How does a small helical protein hold on to a surface that is greasy in the middle and charged around the edges? It has to cover the hydrocarbon while leaving each nearby charge with either a partner or access to water. That was the problem posed by this site on an SXP/RAL-2 family protein from Pristionchus, which contains an Ani s 5-like cation-binding domain.

Target sequence: MFACFPSVSDLDDDVEIAPLFIQKMTDEERKAFDGIFWNPNLDDADKQAKINKVADAFKDAAQIADFKKWKAEQEAAKKAYEDRVAKLSPAVKTQYDKLISLRREAEKIRYNLSPEAREELGDLIR

Starting binder, 66 residues: MERLIRALEKLMKKAKSPEIRREARELYRMARRLRESGEDENPLEIFELAYMIYWAIRAVRKENAQ

Backbone model:
Amino acid sequence: MFACFPSVSDLDDDVEIAPLFIQKMTDEERKAFDGIFWNPNLDDADKQAKINKVADAFKDAAQIADFKKWKAEQEAAKKAYEDRVAKLSPAVKTQYDKLISLRREAEKIRYNLSPEAREELGDLIR
Amino acid sequence: MERLIRALEKLMKKAKSPEIRREARELYRMARRLRESGEDENPLEIFELAYMIYWAIRAVRKENAQ
Repeated sequence: MFACFPSVSDLDDDVEIAPLFIQKMTDEERKAFDGIFWNPNLDDADKQAKINKVADAFKDAAQIADFKKWKAEQEAAKKAYEDRVAKLSPAVKTQYDKLISLRREAEKIRYNLSPEAREELGDLIR
Repeated sequence: MERLIRALEKLMKKAKSPEIRREARELYRMARRLRESGEDENPLEIFELAYMIYWAIRAVRKENAQ
């Protein structure tokens, strides 16, 4: 006799960690979202346009509303970050730009790693 | 953040696939670093983490249903 159900019931409540619009996505929508969201070769405008096209398939009013809320939160966070960058002194801004460029190169390399390479590298890359 | 860490602890225990277990361990380290650094208030970082954990949960549930 258990309070748990026959399936993986102790993980059921944990799905709520994701926004509702994610929880209601189909496997096909998930794959489309993944291909856009994690792609370091897309700039922010391209990502937003492509993500909006994935969201065009959403039918549930609560899902659509949650997606719009999420977008607003992401834009506000981006704006706050950009405001902080805009306040940097020129010399620090130059160093910041170099750090960002190196990070983007690293992201592209990580993105292109095969599953086999990821396994071999293990925790050598964080 | 506590919910994310708790979910990751469950994933590391319940995952059958070595690939999912390794992913959960990496996400667990990331979550712990964010909490310890106080950077767990960044909405983008939290979303990225929650998104990855969510799909790992779905994958484990599928494994265990088979």

The binder's third helix lay across the target's Ile22, Phe33, Phe37 and Trp38, while its first helix met an acidic stretch around target Asp14. All structures here were computed, and every verdict on binding came from a prediction of the interface rather than a measurement. Each candidate was built on, and compared with, the best design so far, which I call the reference.

The first candidate, Y51R, ranked worse than the start. On the binder's third helix, Tyr51 had touched target Ile22, Phe33, Asp34 and Trp38 and hydrogen-bonded to Asp34. Arginine kept only the Ile22 and Phe33 contacts and formed no salt bridge with the aspartate. A flexible, charged chain was probably a poor substitute for a ring in such hydrophobic surroundings.

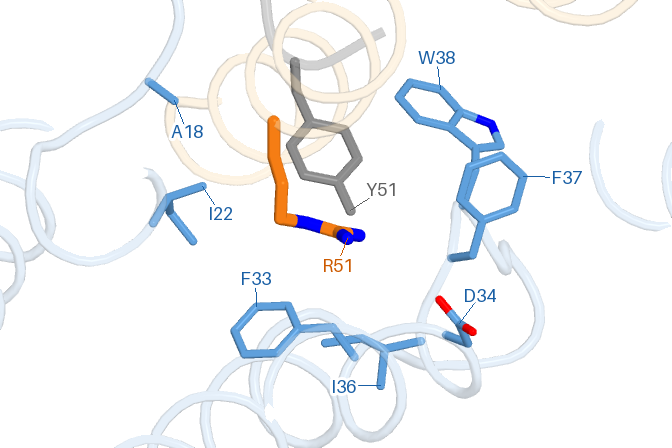
Y51R near target Ile22, Phe33, Asp34 and Trp38, with the old side chain gray, the new one orange and target residues blue, as in all the close-ups. Here and below, any dashes link polar atoms that lie close in one sampled model; the text follows the consensus of the predictions, so the two can differ.

A7I+L44P was computed to be favorable and became the reference. In the binder's first helix, Ile7 lay against target Asp14 as alanine had, with more hydrocarbon to offer. Pro44 gave up leucine's contact with target Phe37 and only grazed Asp44 and Gln74, but it sat at the start of the third helix, where proline's ring is easily accommodated. Binder Arg3 and Arg33 also gained salt bridges to target Asp14 and Glu107. Neither mutation was tested alone, so the credit could not be divided.

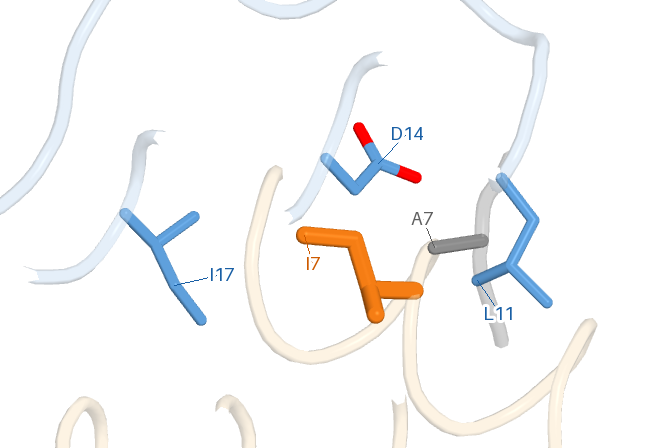
A7I beside target Leu11, Asp14 and Ile17.

F47V+W55E ranked far worse than this new reference. Both were third-helix aromatics: binder Phe47 had nestled among target Pro19, Ile22, Phe37 and Trp70, and Trp55 had covered Ile22, Met25 and Arg30. The candidate could not be placed reliably on the target, leaving no new contacts to read. Shrinking one ring and replacing the other with a charge plausibly removed too much hydrophobic surface.

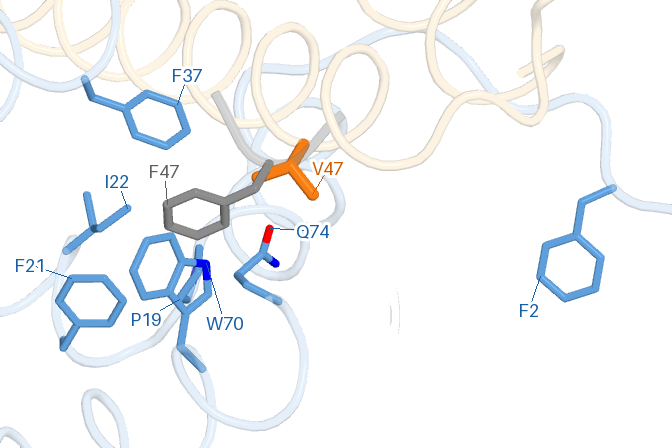
F47V among target Pro19, Ile22, Phe37 and Trp70.

I57L came out as unfavorable. Leucine on the third helix reached the same target residues as isoleucine, Leu11 and Asp14, although the binder's own Leu11 lost touch with the target's Leu11. The different branching may have mattered, but the contacts offered no clear explanation.

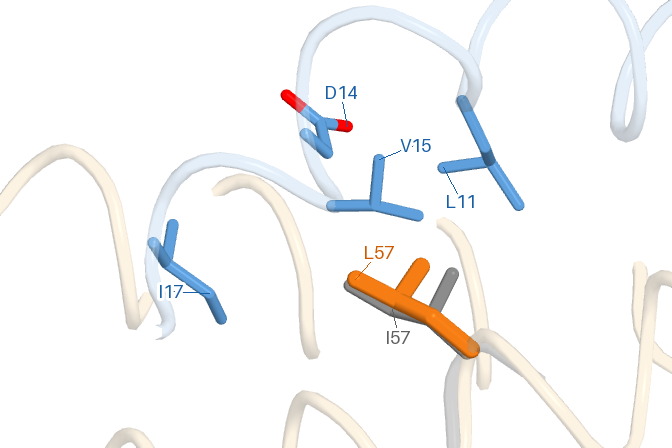
I57L with target Leu11, Asp14, Val15 and Ile17.

R61N also ranked worse. Near the end of the third helix, binder Arg61 had done two jobs, laying its long stem against target Leu11 and Val15 and pairing its charge with Asp12. The short, neutral asparagine managed only a hydrogen bond to target Ser9, apparently an inadequate trade.

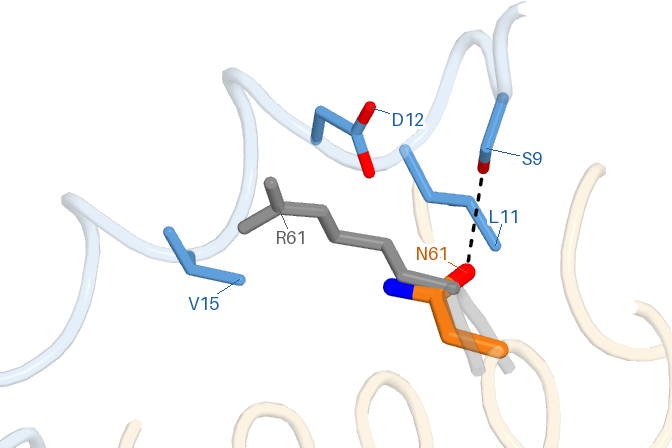
R61N near target Ser9, Leu11, Asp12 and Val15.

For I7V+N42D, the prediction was strongly unfavorable. Binder Val7 still touched target Asp14, but in the loop before the third helix, Asp42 lost the contact asparagine had made with target Tyr81. The binder shifted, and its Arg33 parted from target Glu107 and Arg126. The added charge in an already acidic loop was a reasonable suspect, though the smaller residue at position 7 could have contributed.

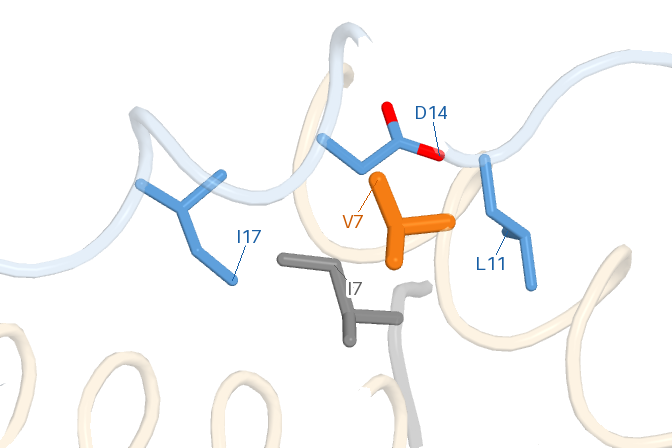
I7V beside target Leu11, Asp14 and Ile17.

P43D ranked far below the reference. At the head of the third helix, binder Pro43 had rested against target Ala77, Lys78 and Tyr81. Aspartate made no lasting contact, even with that lysine, and binder Glu39 came away from target Ile100. This spot seemed to suit a compact, nonpolar ring better than a carboxylate that prefers water.

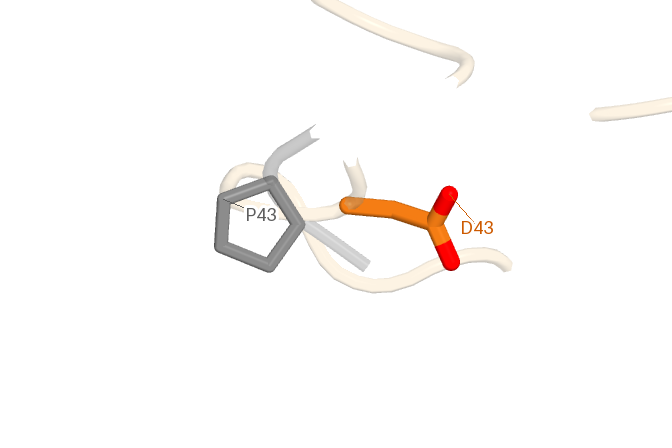
P43D, with the old binder laid onto the new pose and no target residue close enough to be drawn.

I7N+F47Y was computed to be highly unfavorable. No dependable binding arrangement emerged. Asparagine made binder position 7, beside target Asp14, polar, while tyrosine added a hydroxyl to the ring that had sat among target Pro19, Ile22, Phe37 and Trp70. Burying a hydroxyl without a partner is costly, but the pairing prevented blaming it alone.

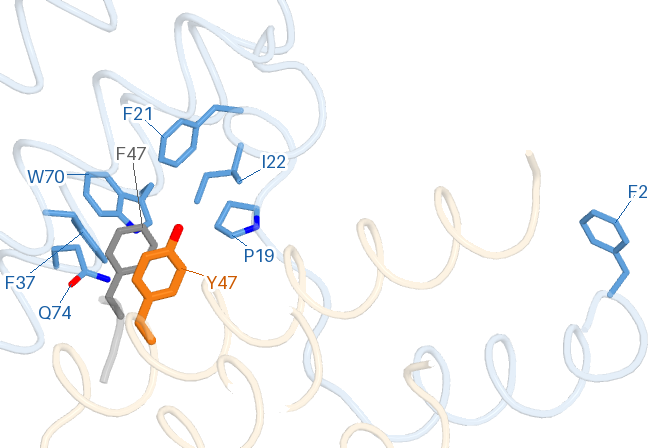
F47Y among target Pro19, Ile22, Phe37 and Trp70.

The next candidate, E39M, ranked worse. From the binder's loop, Glu39 had formed salt bridges with target Arg103 and Arg104 and leaned on Ile100. Methionine merely brushed Arg103. It has a similar reach but no charge, which suggested that the attraction to the arginines was what held this side chain in place.

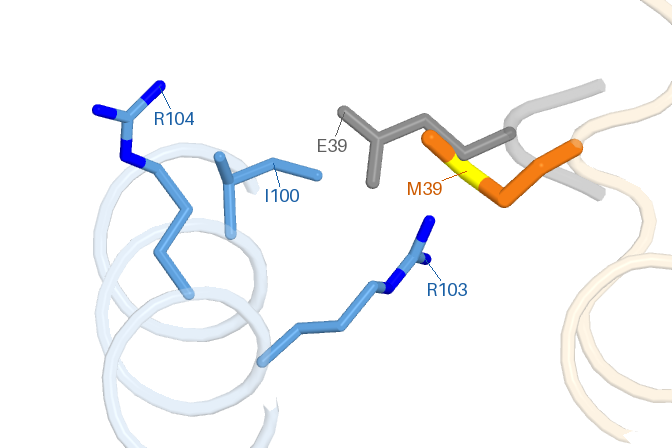
E39M facing target Ile100, Arg103 and Arg104.

R3A+E41A was unfavorable in the calculation. It removed salt bridges at opposite ends of the interface: binder Arg3 in the first helix had paired with target Asp14, and Glu41 in the loop had paired with Arg84 while touching Tyr81. Neither alanine kept a steady hold, and the binder moved on the target. The cost of each truncation remained unknown.

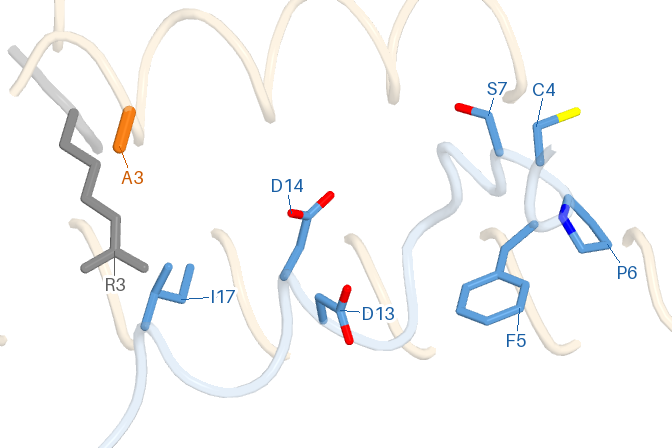
R3A near target Asp13, Asp14 and Ile17.

N42F+Y54V ranked much worse. Binder Asn42 had touched target Tyr81 from the loop, while Tyr54 on the third helix had spread over Val15, Ile17, Ala18, Ile22 and Gln23. The modelling found no convincing position for this candidate. Valine could hardly span the same surface as tyrosine, though a bulky phenylalanine in the loop may also have interfered.

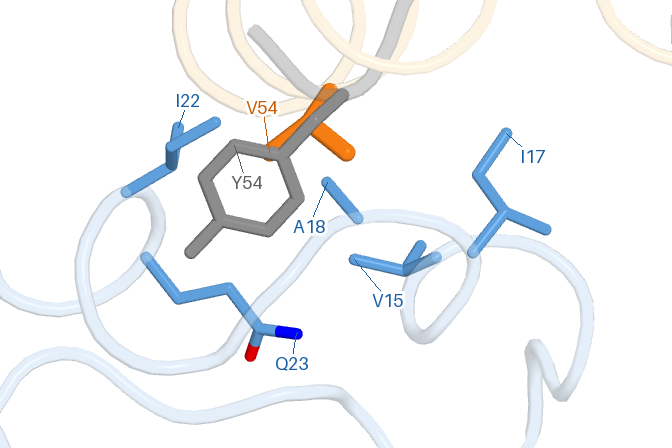
Y54V with target Val15, Ile17, Ala18, Ile22 and Gln23.

E41Q ranked better and was carried forward as the reference, along with A7I+L44P. In the binder's loop, glutamine kept the contact with target Tyr81 and replaced the salt bridge to Arg84 with a hydrogen bond. Binder Ser37 and Pro44 gained contacts with target Arg103 and Lys78. Perhaps the amide preserved the fit while easing repulsion among the loop's acids, or was cheaper to pull out of water. Either way, giving up a salt bridge was no predicted loss here.

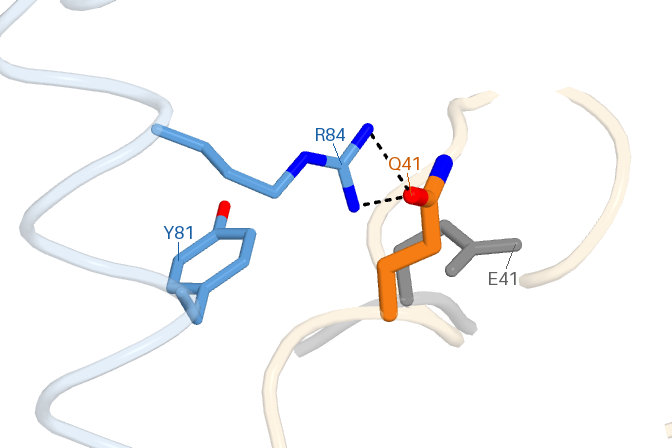
E41Q next to target Tyr81 and Arg84.

E48P was computed to be strongly unfavorable. Binder Glu48 had lain against target Phe37 and formed a salt bridge with Lys47. Proline touched Phe37 and Trp38 but lost the lysine, and binder Pro43 came away from target Lys78 and Tyr81. Unlike position 44, position 48 lay beyond the first turn of the third helix, where proline's missing backbone NH would be expected to disrupt the hydrogen bonding.

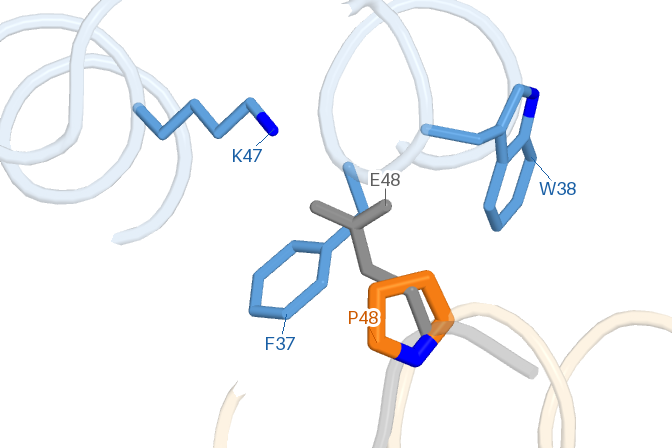
E48P with target Phe37, Trp38 and Lys47.

Y51F ranked below the reference. The ring still lay against target Ile22, Met25, Phe33, Asp34 and Phe37, and even reached Phe5, but the hydrogen bonds to Asp34 and the backbone of Arg30 disappeared. The binder shifted, and its first helix lost contacts with target Asp13, Asp14 and Ile17. Taken with Y51R, this suggested that the position needed both a ring for packing and a hydroxyl to fix its orientation.

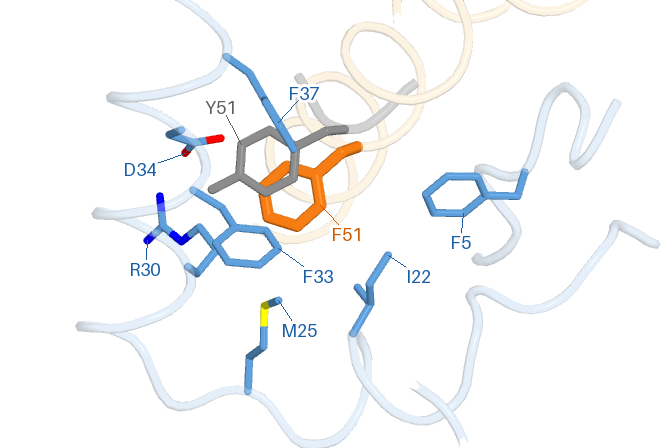
Y51F surrounded by target Phe5, Ile22, Met25, Arg30, Phe33, Asp34 and Phe37.

E48P+R58M ranked far worse. Binder Pro48 again kept target Phe37 and lost the salt bridge to Lys47. Farther along the helix, Met58 skimmed target Val15 just as arginine had. The proline had been enough for a large drop by itself, so little could be learned about the methionine.

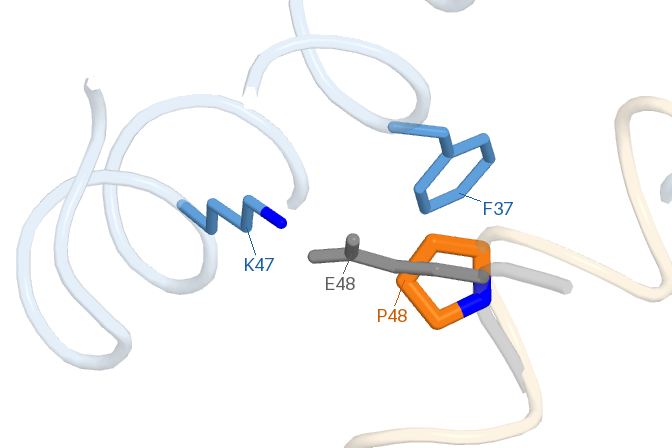
E48P beside target Phe37 and Lys47.

A50S+N64H was predicted to be very unfavorable. Binder Ser50, like alanine, only grazed target Ile17, while His64 at the tip of the third helix gained a contact with Val8 that asparagine had lacked in the reference. Elsewhere, binder Glu39 lost its salt bridge to target Arg104. Serine is more polar and a weaker helix former than alanine, but the local contacts did not account for so large a drop.

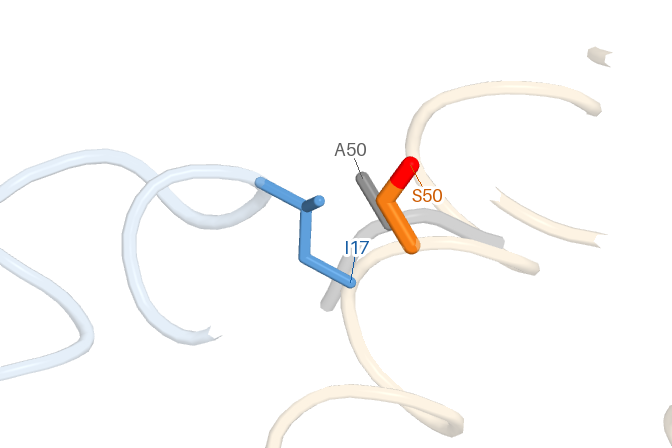
A50S near target Ile17.

E48P+N64H likewise ranked far worse. Binder Pro48 touched target Phe37 and Trp38 without reaching Lys47, and His64 found no consistent partner this time. The loop's Glu39 and Gln41 also lost contacts with target Ile100, Arg104 and Tyr81. Every candidate containing Pro48 had fared badly, making it the likelier cause.

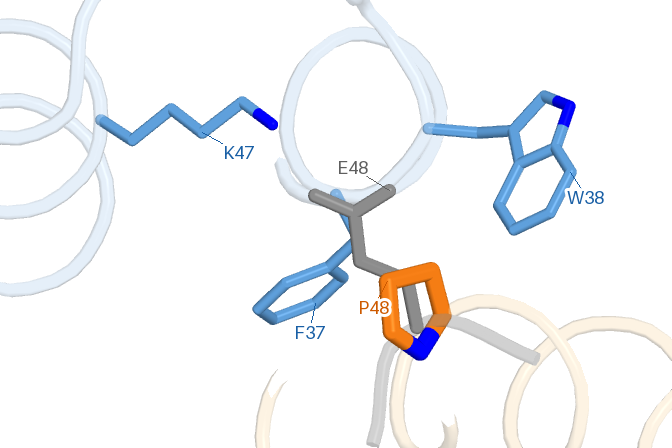
E48P with target Phe37, Trp38 and Lys47.

E26R was computed to be markedly unfavorable. On the binder's second helix, Glu26 had only just reached target Arg118, and arginine made no steady contact at all. Binder Arg29 lost target Arg126, and Arg33 lost Glu107 and Arg110. Reversing the charge may have pushed an already arginine-rich helix away from a basic surface, an effect that would not require close contact.

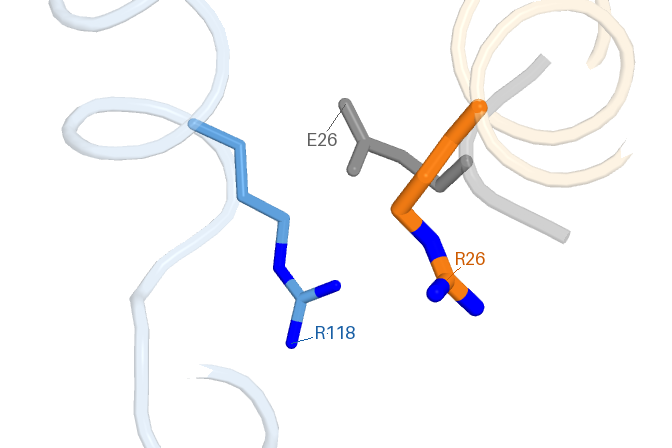
E26R near target Arg118.

The best design overall was therefore A7I+L44P+E41Q, which ranked far better than the start and had a confidently predicted interface.

Final binder: MERLIRILEKLMKKAKSPEIRREARELYRMARRLRESGEDQNPPEIFELAYMIYWAIRAVRKENAQ

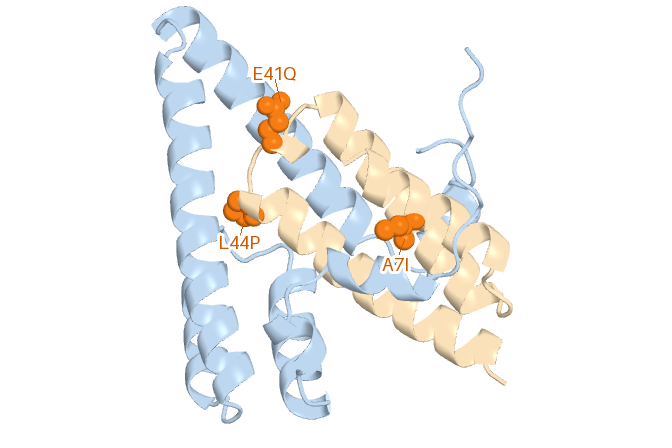
The final complex, with the target pale blue, the binder pale orange and the side chains that differ from the start shown as orange spheres.

So what did this target want? At the center, the predictions favored large aromatics on the binder's third helix. Tyr51 had the most direct support, with its ring against target Ile22 and Phe33 and a hydrogen bond to Asp34. Phe47, Tyr54 and Trp55 covered the surrounding hydrophobic surface, although they were changed only in paired mutations. Toward target Leu11, isoleucine was preferred to leucine at binder position 57.

Around that core, the predictions favored matching the local charge: binder Arg61 against target Asp12, Glu39 against Arg103 and Arg104, Glu48 against Lys47 and, less certainly, Arg3 against Asp14. Position 41 was the exception, where neutral glutamine did better than glutamate beside target Arg84. Binder Pro43 suited the surface around target Tyr81, and Ile7 and Pro44 were favored as a pair.

The changes to avoid, by the same predictions, were shrinking the central aromatics or making them charged, removing the Tyr51 hydroxyl, putting aspartate at position 43 or arginine at 26, and placing proline inside the third helix at 48.